# Designing a minibinder for a blue copper protein

The target is a blue (type 1) copper domain-containing protein from Sphingomonadales.

Target sequence: MSHRRSLAALTALILSSSVTAQSDMWSNARPLTLSLSSFKFEPSEILLEHDAPYRLHFVNGSSGGHDFAAKTFFAAARIKPEDAGKIRGGRVEVGGGESVDVQLIAPSSPGTYKVRCTHFMHSAFGMTGKVIVR

Starting binder: MYEKKMKIFAKHMGKNVNDLTKSEFETLLSLFRELKKNRGFEEFFKEFLDFGEFDDDFVEEMFDFFFSENFEQNFDDMLDELQEAYEKEFEKSQ

Backbone model:
């Protein structure tokens, strides 16, 4: 009658270890401000270190809406669960005069990811960029 | 007839509009305002395709622009944003 009690104790220990490891992933997020304005991202080339934690602070200083569309980048990154709903269809929408924060762990493999604004004709007018993971 | 202005636009396509000279920016604004006023979108599209070397993603984006449900509003919003960028960069006195 004692073999069921032993199994429950083992399960609890495994879960405790997982929670501790996940908590450390977010504790040292590096702040990075990404400015969206009429037809440009600043910086247009965004340098990240692989596996490093970041808090991306998107700021739109213009009156019109913009987005930061980077579907393959966001798919390769590890998004903080609380921020996942801010990324829809691989895009972060930022209304005129607003800001949005997204915490993530940069992709584990070095590479380059394209960024554009998907608002009507904005990319044709040069609202593009890239994320470079080193 | 938009051919001359269209050639200027095609030359600067994909470049950041904020790097244009004042004269180039004014030509861009004039082109798009005339397209709206004269409903010249079909002629614009035909001439644009004649300039040749576009990848499939760009051609798809252009079709999405001209056949979108909200084209007129989206075009107006784009013009407002262009005017805002022009004023921010070159600000005219009143």
């Amino acid at each position: 009658m004692s073999h069921r009690r032993s199994l429950a104790a083992l399960t609890a220990l495994i879960l405790s270890s997982s929670v501790t490891a996940q908590s450390d992933m977010w504790s040292n997020a590096r702040p990075l401000t990404l400015s969206l304005s009429s037809f440009k991202f600043e910086p247009s080339e965004i340098l990240l270190e692989h596996d490093a934690p970041y808090r991306l602070h998107f700021v739109n200083g213009s009156s019109g809406g913009h987005d930061f569309a980077a579907k393959t980048f966001f798919a390769a990154a590890r998004i903080k669960p609380e921020d996942a709903g801010k990324i829809r269809g691989g895009r972060v929408e930022v209304g005129g005069g607003e800001s949005v924060d997204v915490q993530l762990i940069a992709p584990s493999s070095p590479g380059t990811y394209k960024v554009r604004c998907t608002h009507f004709m904005h990319s044709a007018f040069g609202m593009t960029g890239k994320v470079i993971v080193r | 007839m938009y051919e001359k202005k269209m050639k200027i636009f095609a030359k600067h396509m994909g470049k950041n509009v904020n790097d244009l000279t004042k004269s180039e920016f004014e030509t861009l604004l004039s082109l798009f305002r005339e397209l709206k006023k004269n409903r010249g979108f079909e002629e614009f599209f035909k001439e644009f395709l004649d300039f040749g070397e576009f990848d499939d993603d760009f051609v798809e984006e252009m079709f999405d622009f001209f056949f979108s449900e909200n084209f007129e509003q989206n075009f107006d919003d784009m013009l407002d944003e262009l005017q805002e960028a022009y004023e921010k960069e070159f600000e005219k006195s009143q």

All structures and effects on binding described here are computed, and none has been tested by experiment.

## E81S

Binder Glu81, in helix 5, hydrogen-bonds to the target's Ser38 and His66 and lies against Phe39. With E81S, predicted affinity stays about the same, and the starting design is kept. Serine retains only the Phe39 contact, so the glutamate's hydrogen bonds seem dispensable in this design.

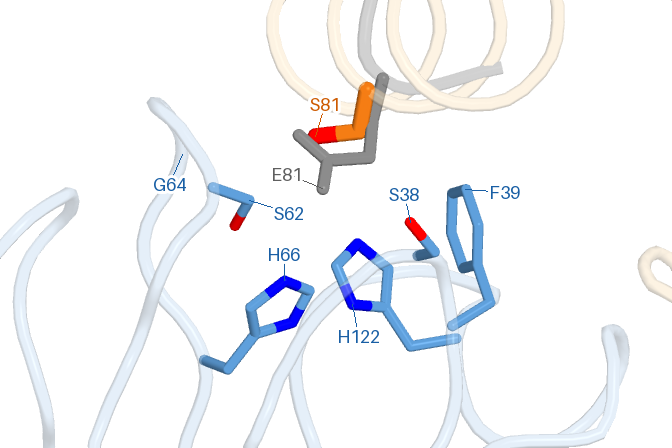
E81S near target Ser38, Phe39 and His66, with the old side chain gray, the new one orange and target residues blue. Only one of the repeated predictions is pictured each time, with dashes for its possible hydrogen bonds; the discussion ignores those that don't recur across predictions.

## M6F

Binder Met6, in helix 1, has no steady contact with the target. The modeled interaction benefits from M6F, and this variant becomes the best design so far. Phe6 makes no steady contact either, and binder Phe71 and Asn74 lose touch with the target's Phe120. The contacts do not explain the gain, though better packing within the binder is a possibility.

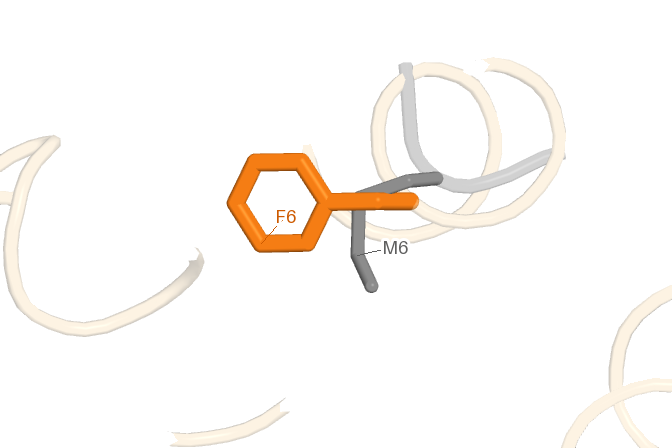
M6F, with no target residue close enough to be drawn.

## N16Y, F75M, L82V and A85F

Binder Asn16, in a loop, hydrogen-bonds to the backbone of the target's Phe39 and Gly126. In helix 5, Phe75 touches target Phe120, Leu82 touches Phe39 and Phe125, and Ala85 touches Phe39. This variant is predicted to bind far less tightly than the best design so far and is dropped. It has no reliable modeled position on the target. Reshaping so much of the packing around target Phe39 may spoil the fit, but no single swap can be blamed.

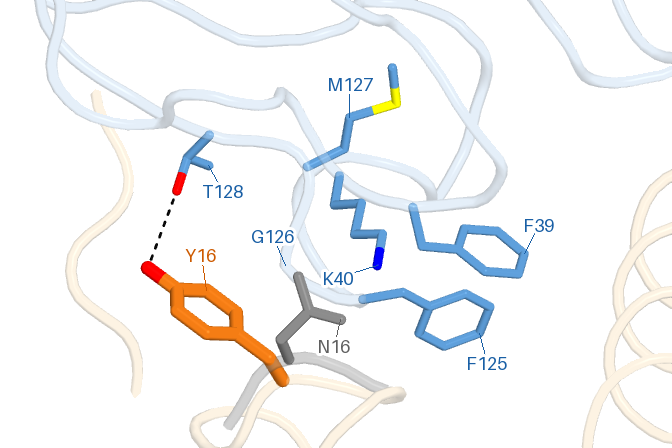
N16Y near target Phe39, Lys40, Phe125 and Gly126.

## E84Q

Binder Glu84, in helix 5, rests against the target's Ser62 and hydrogen-bonds to the side chain and backbone of Ser63. With E84Q, the modeled complex holds about as well as before, and the swap is not adopted. Glutamine loses the Ser62 contact but preserves the bonds to Ser63, suggesting that reach and polarity matter more here than charge.

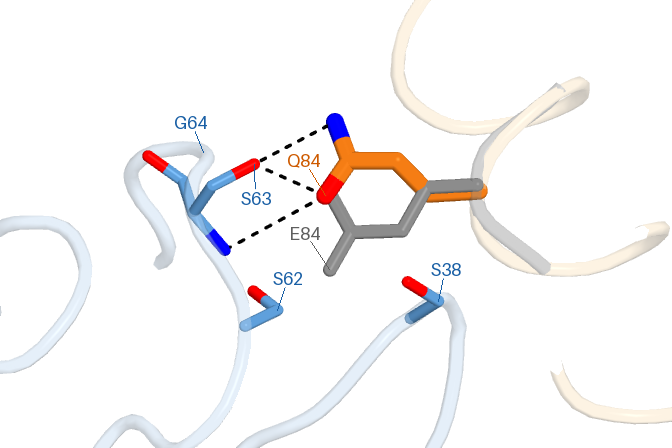
E84Q near target Ser62, Ser63 and Gly64.

## N18K

Binder Asn18, in the loop, hydrogen-bonds to the backbone of the target's Ser38. If the binder takes on N18K, its engagement will likely be impaired, so Asn18 stays. Lysine only grazes target Lys40, and binder Asn16 lets go of target Gly126. New contacts from binder Gly14 and Phe65 apparently do not compensate. The short amide probably anchors the loop better than a long side chain placed near a like charge.

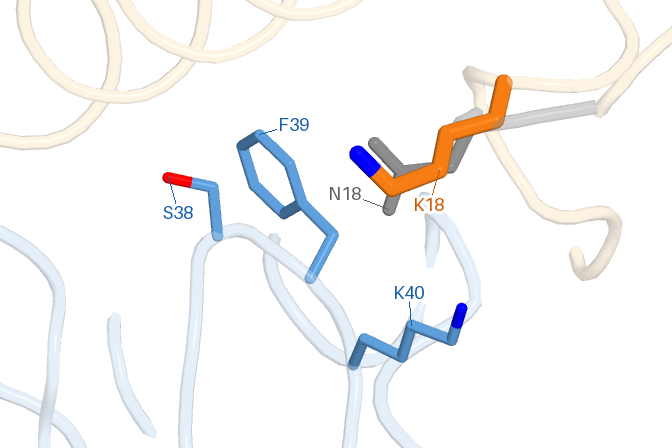
N18K near target Ser38, Phe39 and Lys40.

## F65Y

Binder Phe65, in helix 4, sits against the target's Phe120. Predicted affinity improves with F65Y, making this the best design so far. Tyrosine keeps that contact, adds one with target His119 and hydrogen-bonds to the backbone of Thr118. Binder Phe45 and Phe71 also meet target Phe120, and binder Phe48 meets Met121. The added hydroxyl plausibly fixes the ring in place without sacrificing aromatic packing.

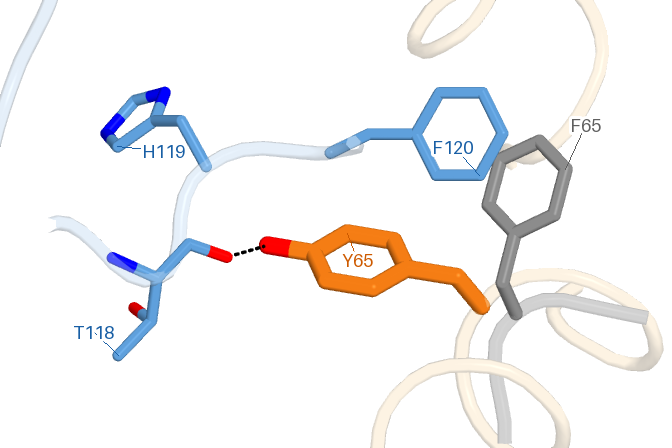
F65Y near target Thr118, His119 and Phe120.

## E81S with Phe6 and Tyr65 in place

Binder Glu81 now hydrogen-bonds to the target's Ser62 as well as Ser38 and His66, and still touches Phe39. The modeled interaction suffers from E81S, and the glutamate stays. Serine again reaches only Phe39, while binder Phe41 replaces Phe45 against target Phe120. The same swap was neutral earlier, perhaps because the glutamate then had a smaller network to lose. A swap's effect can depend on the design that receives it.

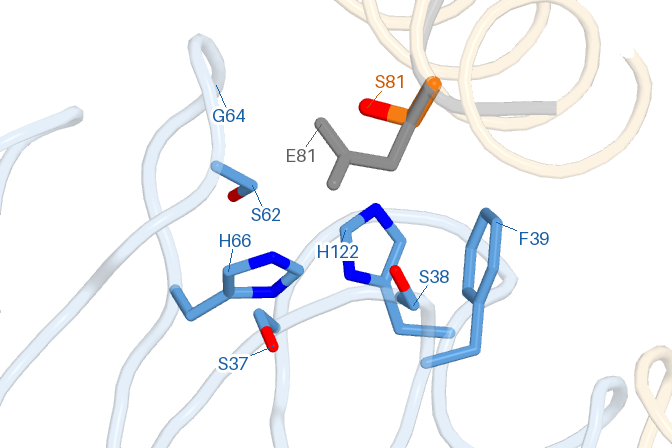
E81S near target Ser38, Phe39, Ser62 and His66.

## K15Y, N16I, F75V and E84S

Binder Lys15 skims the target's Ala124 to Gly126, and Asn16 bonds to the backbone of Phe39 and Gly126. Binder Phe75 touches target Phe120, and Glu84 holds Ser62 and Ser63. The combination is predicted to bind less tightly than the best design so far and is set aside.

Tyr15 settles against target Ala124, Val75 still reaches Phe120, and binder Asp55 gains a salt bridge to Lys114. However, Ile16 and Ser84 lose their predecessors' hydrogen bonds, and binder Phe9 leaves target Phe125. These losses may outweigh the gains, though their separate costs are unknown.

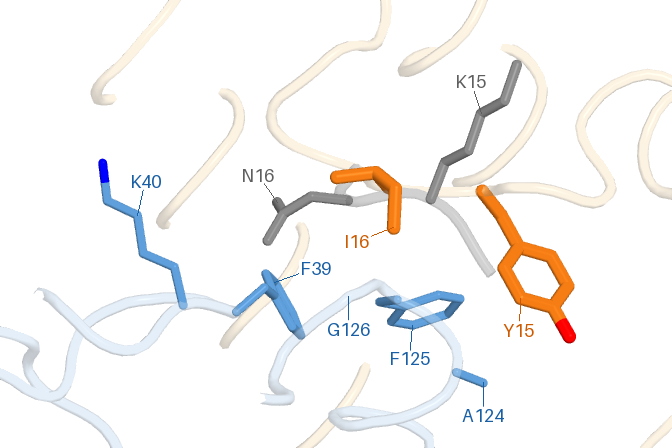
N16I and K15Y near target Phe39, Ala124, Phe125 and Gly126.

## F45L, Y65L, E84L and A85E

Binder Phe45, in helix 3, and Tyr65 both touch the target's Phe120, with Tyr65 also bonding to Thr118. Binder Glu84 bonds to target Ser63, and Ala85 touches Phe39. Owing to these swaps, the complex is expected to weaken greatly, and they are discarded. No dependable binding arrangement emerges. Leucines cannot supply the hydrogen bonds of Tyr65 and Glu84, and Glu85 would put a charge beside an aromatic ring, so several causes are plausible.

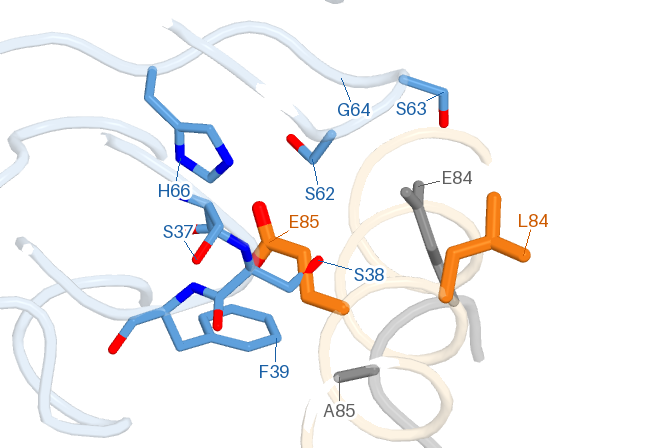
A85E and E84L, laid onto the earlier design's pose, near target Phe39, Ser62 and Ser63.

## N74E

Binder Asn74, in helix 5, lies against the target's Phe120. If the binder takes on N74E, its engagement will likely be preserved, and the best design so far stands. Glutamate only brushes the ring, which suggests that this contact contributes little.

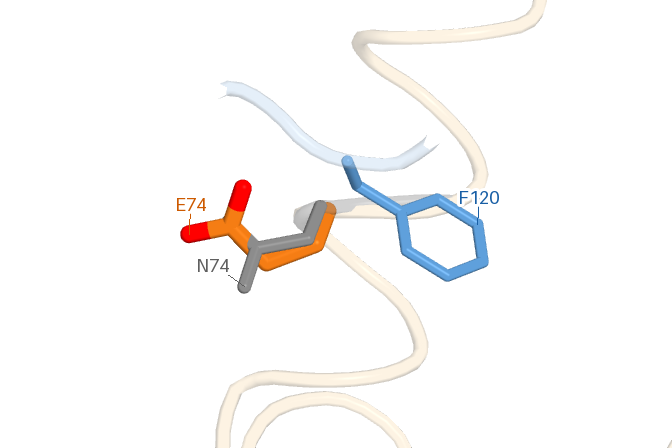
N74E near target Phe120.

## V17S

Binder Val17, in the loop, nestles against the target's Phe39 and Phe125 and forms a backbone-to-backbone hydrogen bond with Phe125. Predicted affinity falls with V17S, so valine is kept. Serine has no steady target contact, and its neighbors Asn16 and Asn18 lose their bonds to target Gly126 and Ser38. Valine's branched, nonpolar side chain probably seats the loop so that these bonds can form.

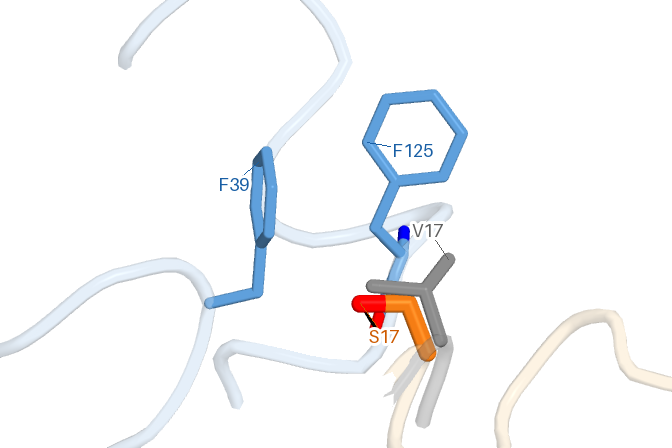
V17S near target Phe39 and Phe125.

## K88E

Binder Lys88, in helix 5, makes only glancing contact with the target's Gly61 and Ser62. The modeled interaction suffers from K88E, which is not carried forward. Glutamate has no steady contact, binder Glu84 slips off target Ser62, and binder Asn16 and Phe45 lose some packing. One possible cause is repulsion between Glu88 and Glu84, about a helical turn apart.

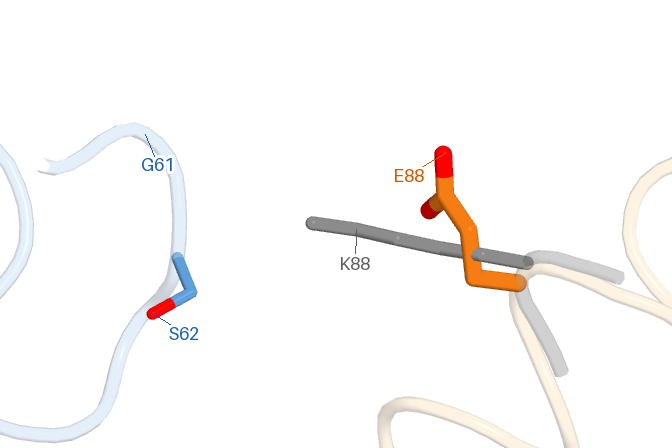
K88E near target Gly61 and Ser62.

## N18Q, L28F, M62H and E81H

Binder Asn18 bonds to the backbone of the target's Ser38, and Leu28, in helix 2, touches Phe125. Binder Met62, in helix 4, touches target Phe120 and Met121, while Glu81 bonds to Ser38, Ser62 and His66. This variant is predicted to bind far less tightly than the best design so far and is dropped.

Yet every new residue makes contact. Gln18 bonds to target Ser38, Phe28 meets Phe125, and His62 and His81 bond to the backbone of target Met121 and Gly65, respectively. Losing the Glu81 network and binder Asn16's hold on target Gly126 may contribute, as may placing a polar histidine against a hydrophobic patch. Plentiful contacts alone do not ensure a favorable prediction.

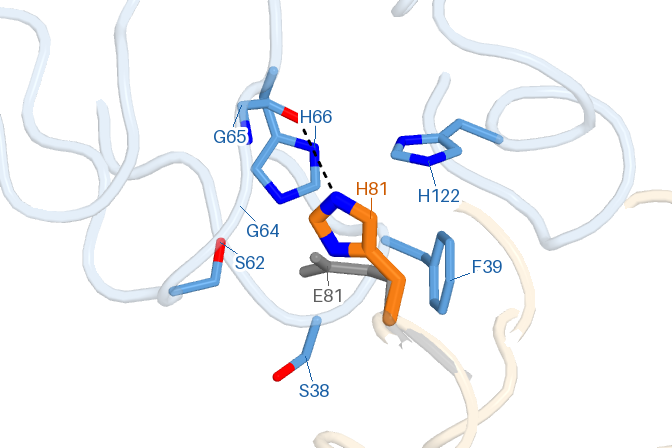
E81H near target Ser38, Phe39, Gly65, His66 and His122.

## N16S, M62F, N74E and D77N

Binder Asn16 bonds to the backbone of the target's Phe39 and Gly126, Met62 touches Phe120 and Met121, and Asn74 touches Phe120. Binder Asp77, in helix 5, has no steady target contact. Owing to these swaps, the modeled complex strengthens, and all four enter the best design so far.

Phe62 covers the same target residues as the methionine, Ser16 and Glu74 touch only lightly, and Asn77 stays clear. Binder Phe32 leaves target Met121, and Phe75 leaves Phe120. An aromatic ring at position 62 may fit the hydrophobic patch better, but its effect is not isolated. Asn16's hydrogen bonds are evidently not essential in this combination.

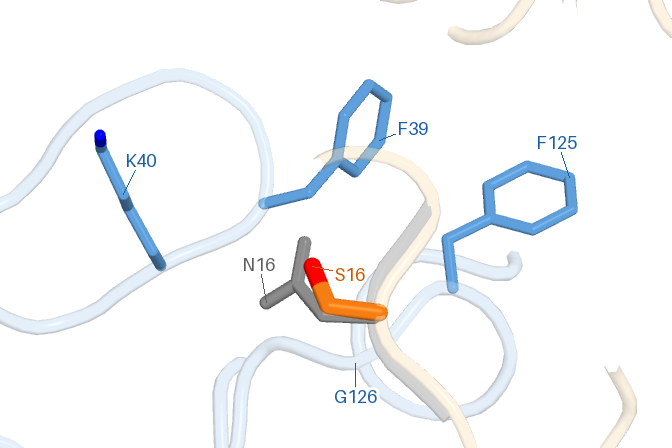
N16S near target Phe39, Phe125 and Gly126.

## F48Q

Binder Phe48, in helix 3, rests against the target's Met121. If the binder takes on F48Q, its engagement will likely be impaired, so the phenylalanine remains. Glutamine makes no steady contact, and binder Phe62 also leaves Met121 as Phe32 and Phe58 move in. Phe48 may help organize the binder's aromatic cluster around this methionine, a job poorly suited to a polar amide.

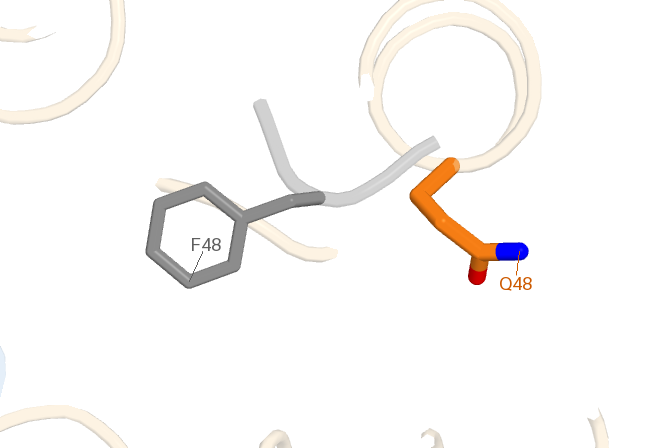
F48Q, with the old binder laid onto the new pose and no target residue close enough to be drawn.

## V17F, N18D, E61H and E81R

Binder Val17 touches the target's Phe39 and Phe125, and Asn18 bonds to Ser38. Binder Glu61, in helix 4, forms a salt bridge with target Arg116 and touches Thr118, while Glu81 bonds to Ser38, Ser62 and His66. Predicted affinity drops sharply with these swaps, and none is kept. The variant cannot be placed on the target with confidence. Crowding at 17, added charge at 18, loss of the acid at 61 and charge reversal at 81 could each contribute.

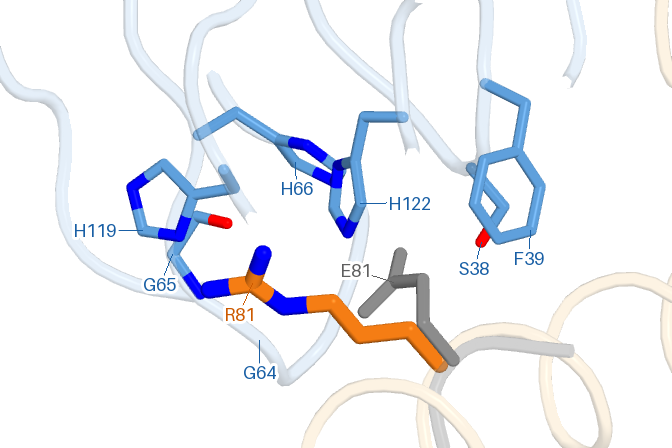
E81R, laid onto the earlier design's pose, near target Ser38, Phe39 and His66.

## L82R

Binder Leu82, in helix 5, lies against the target's Phe39 and Phe125. The modeled interaction suffers severely from L82R, and leucine stays. This swap alone leaves the binder without a credible docked position. Arginine probably forces a long, charged side chain into a snug hydrophobic site.

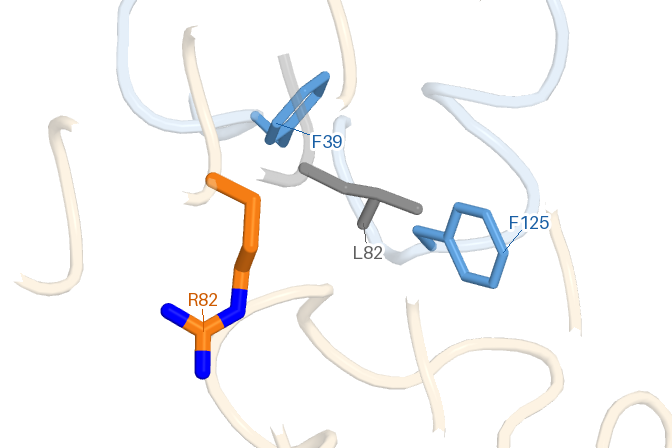
L82R near target Phe39 and Phe125.

## M78A

Binder Met78, in helix 5, spans the target's Phe120, Met121 and Phe125. The M78A variant is predicted to bind less tightly than the best design so far and is not kept. Alanine scarcely reaches Phe120, and although binder Glu74 moves against that ring, Glu81 and Glu84 lose packing with target His66 and Ser62. Shortening the side chain likely leaves a gap in the hydrophobic center.

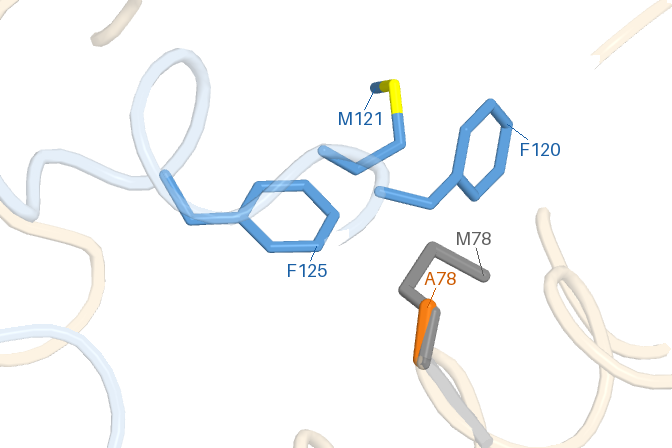
M78A near target Phe120, Met121 and Phe125.

## F45S

Binder Phe45 touches the target's Phe120 and Met121. With F45S, the complex is expected to hold about as well as before, and the best design so far is unchanged. Serine makes no steady contact, so the ring seems dispensable, perhaps because other binder residues cover the same patch.

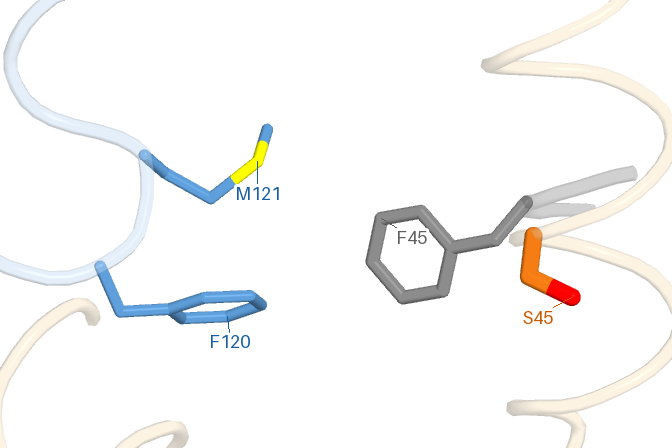
F45S near target Phe120 and Met121.

## The final design

The overall best carries M6F, N16S, M62F, F65Y, N74E and D77N. It is predicted to bind far better than the starting design, with a confidently modeled interface.

Final binder: MYEKKFKIFAKHMGKSVNDLTKSEFETLLSLFRELKKNRGFEEFFKEFLDFGEFDDDFVEEFFDYFFSENFEQEFDNMLDELQEAYEKEFEKSQ

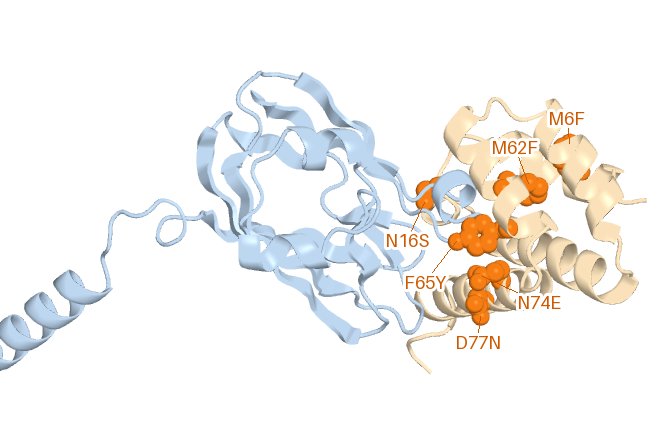
The whole final complex, with the target pale blue, the binder pale orange and the side chains that differ from the start as orange spheres.

## What this target wants from a binder

The predictions favor hydrophobic cover for the target's Phe39, Phe120, Met121 and Phe125. Binder Val17 and Leu82 supply aliphatic side chains against Phe39 and Phe125, Met78 spans the center, and Phe48 covers Met121. Phe62 joins them, although its support comes only from a combined swap. Phe6 is also favored, without any steady target contact.

Around this patch, the predictions favor well-placed hydrogen bonds: binder Tyr65 to target Thr118, Asn18 to Ser38, and Glu81 to Ser38, Ser62 and His66. Position 84 accepts glutamate or glutamine for bonding to target Ser63. Binder Lys88 ends up bonded to the backbone of target Gly61, and Glu61 pairs with Arg116, a salt bridge never tested alone. Binder positions 45 and 74 appear more forgiving.

The predictions argue most strongly against arginine at binder position 82. They also disfavor polar replacements at 17 and 48, alanine at 78, lysine at 18, glutamate at 88 and, once its network is established, trimming Glu81 to serine.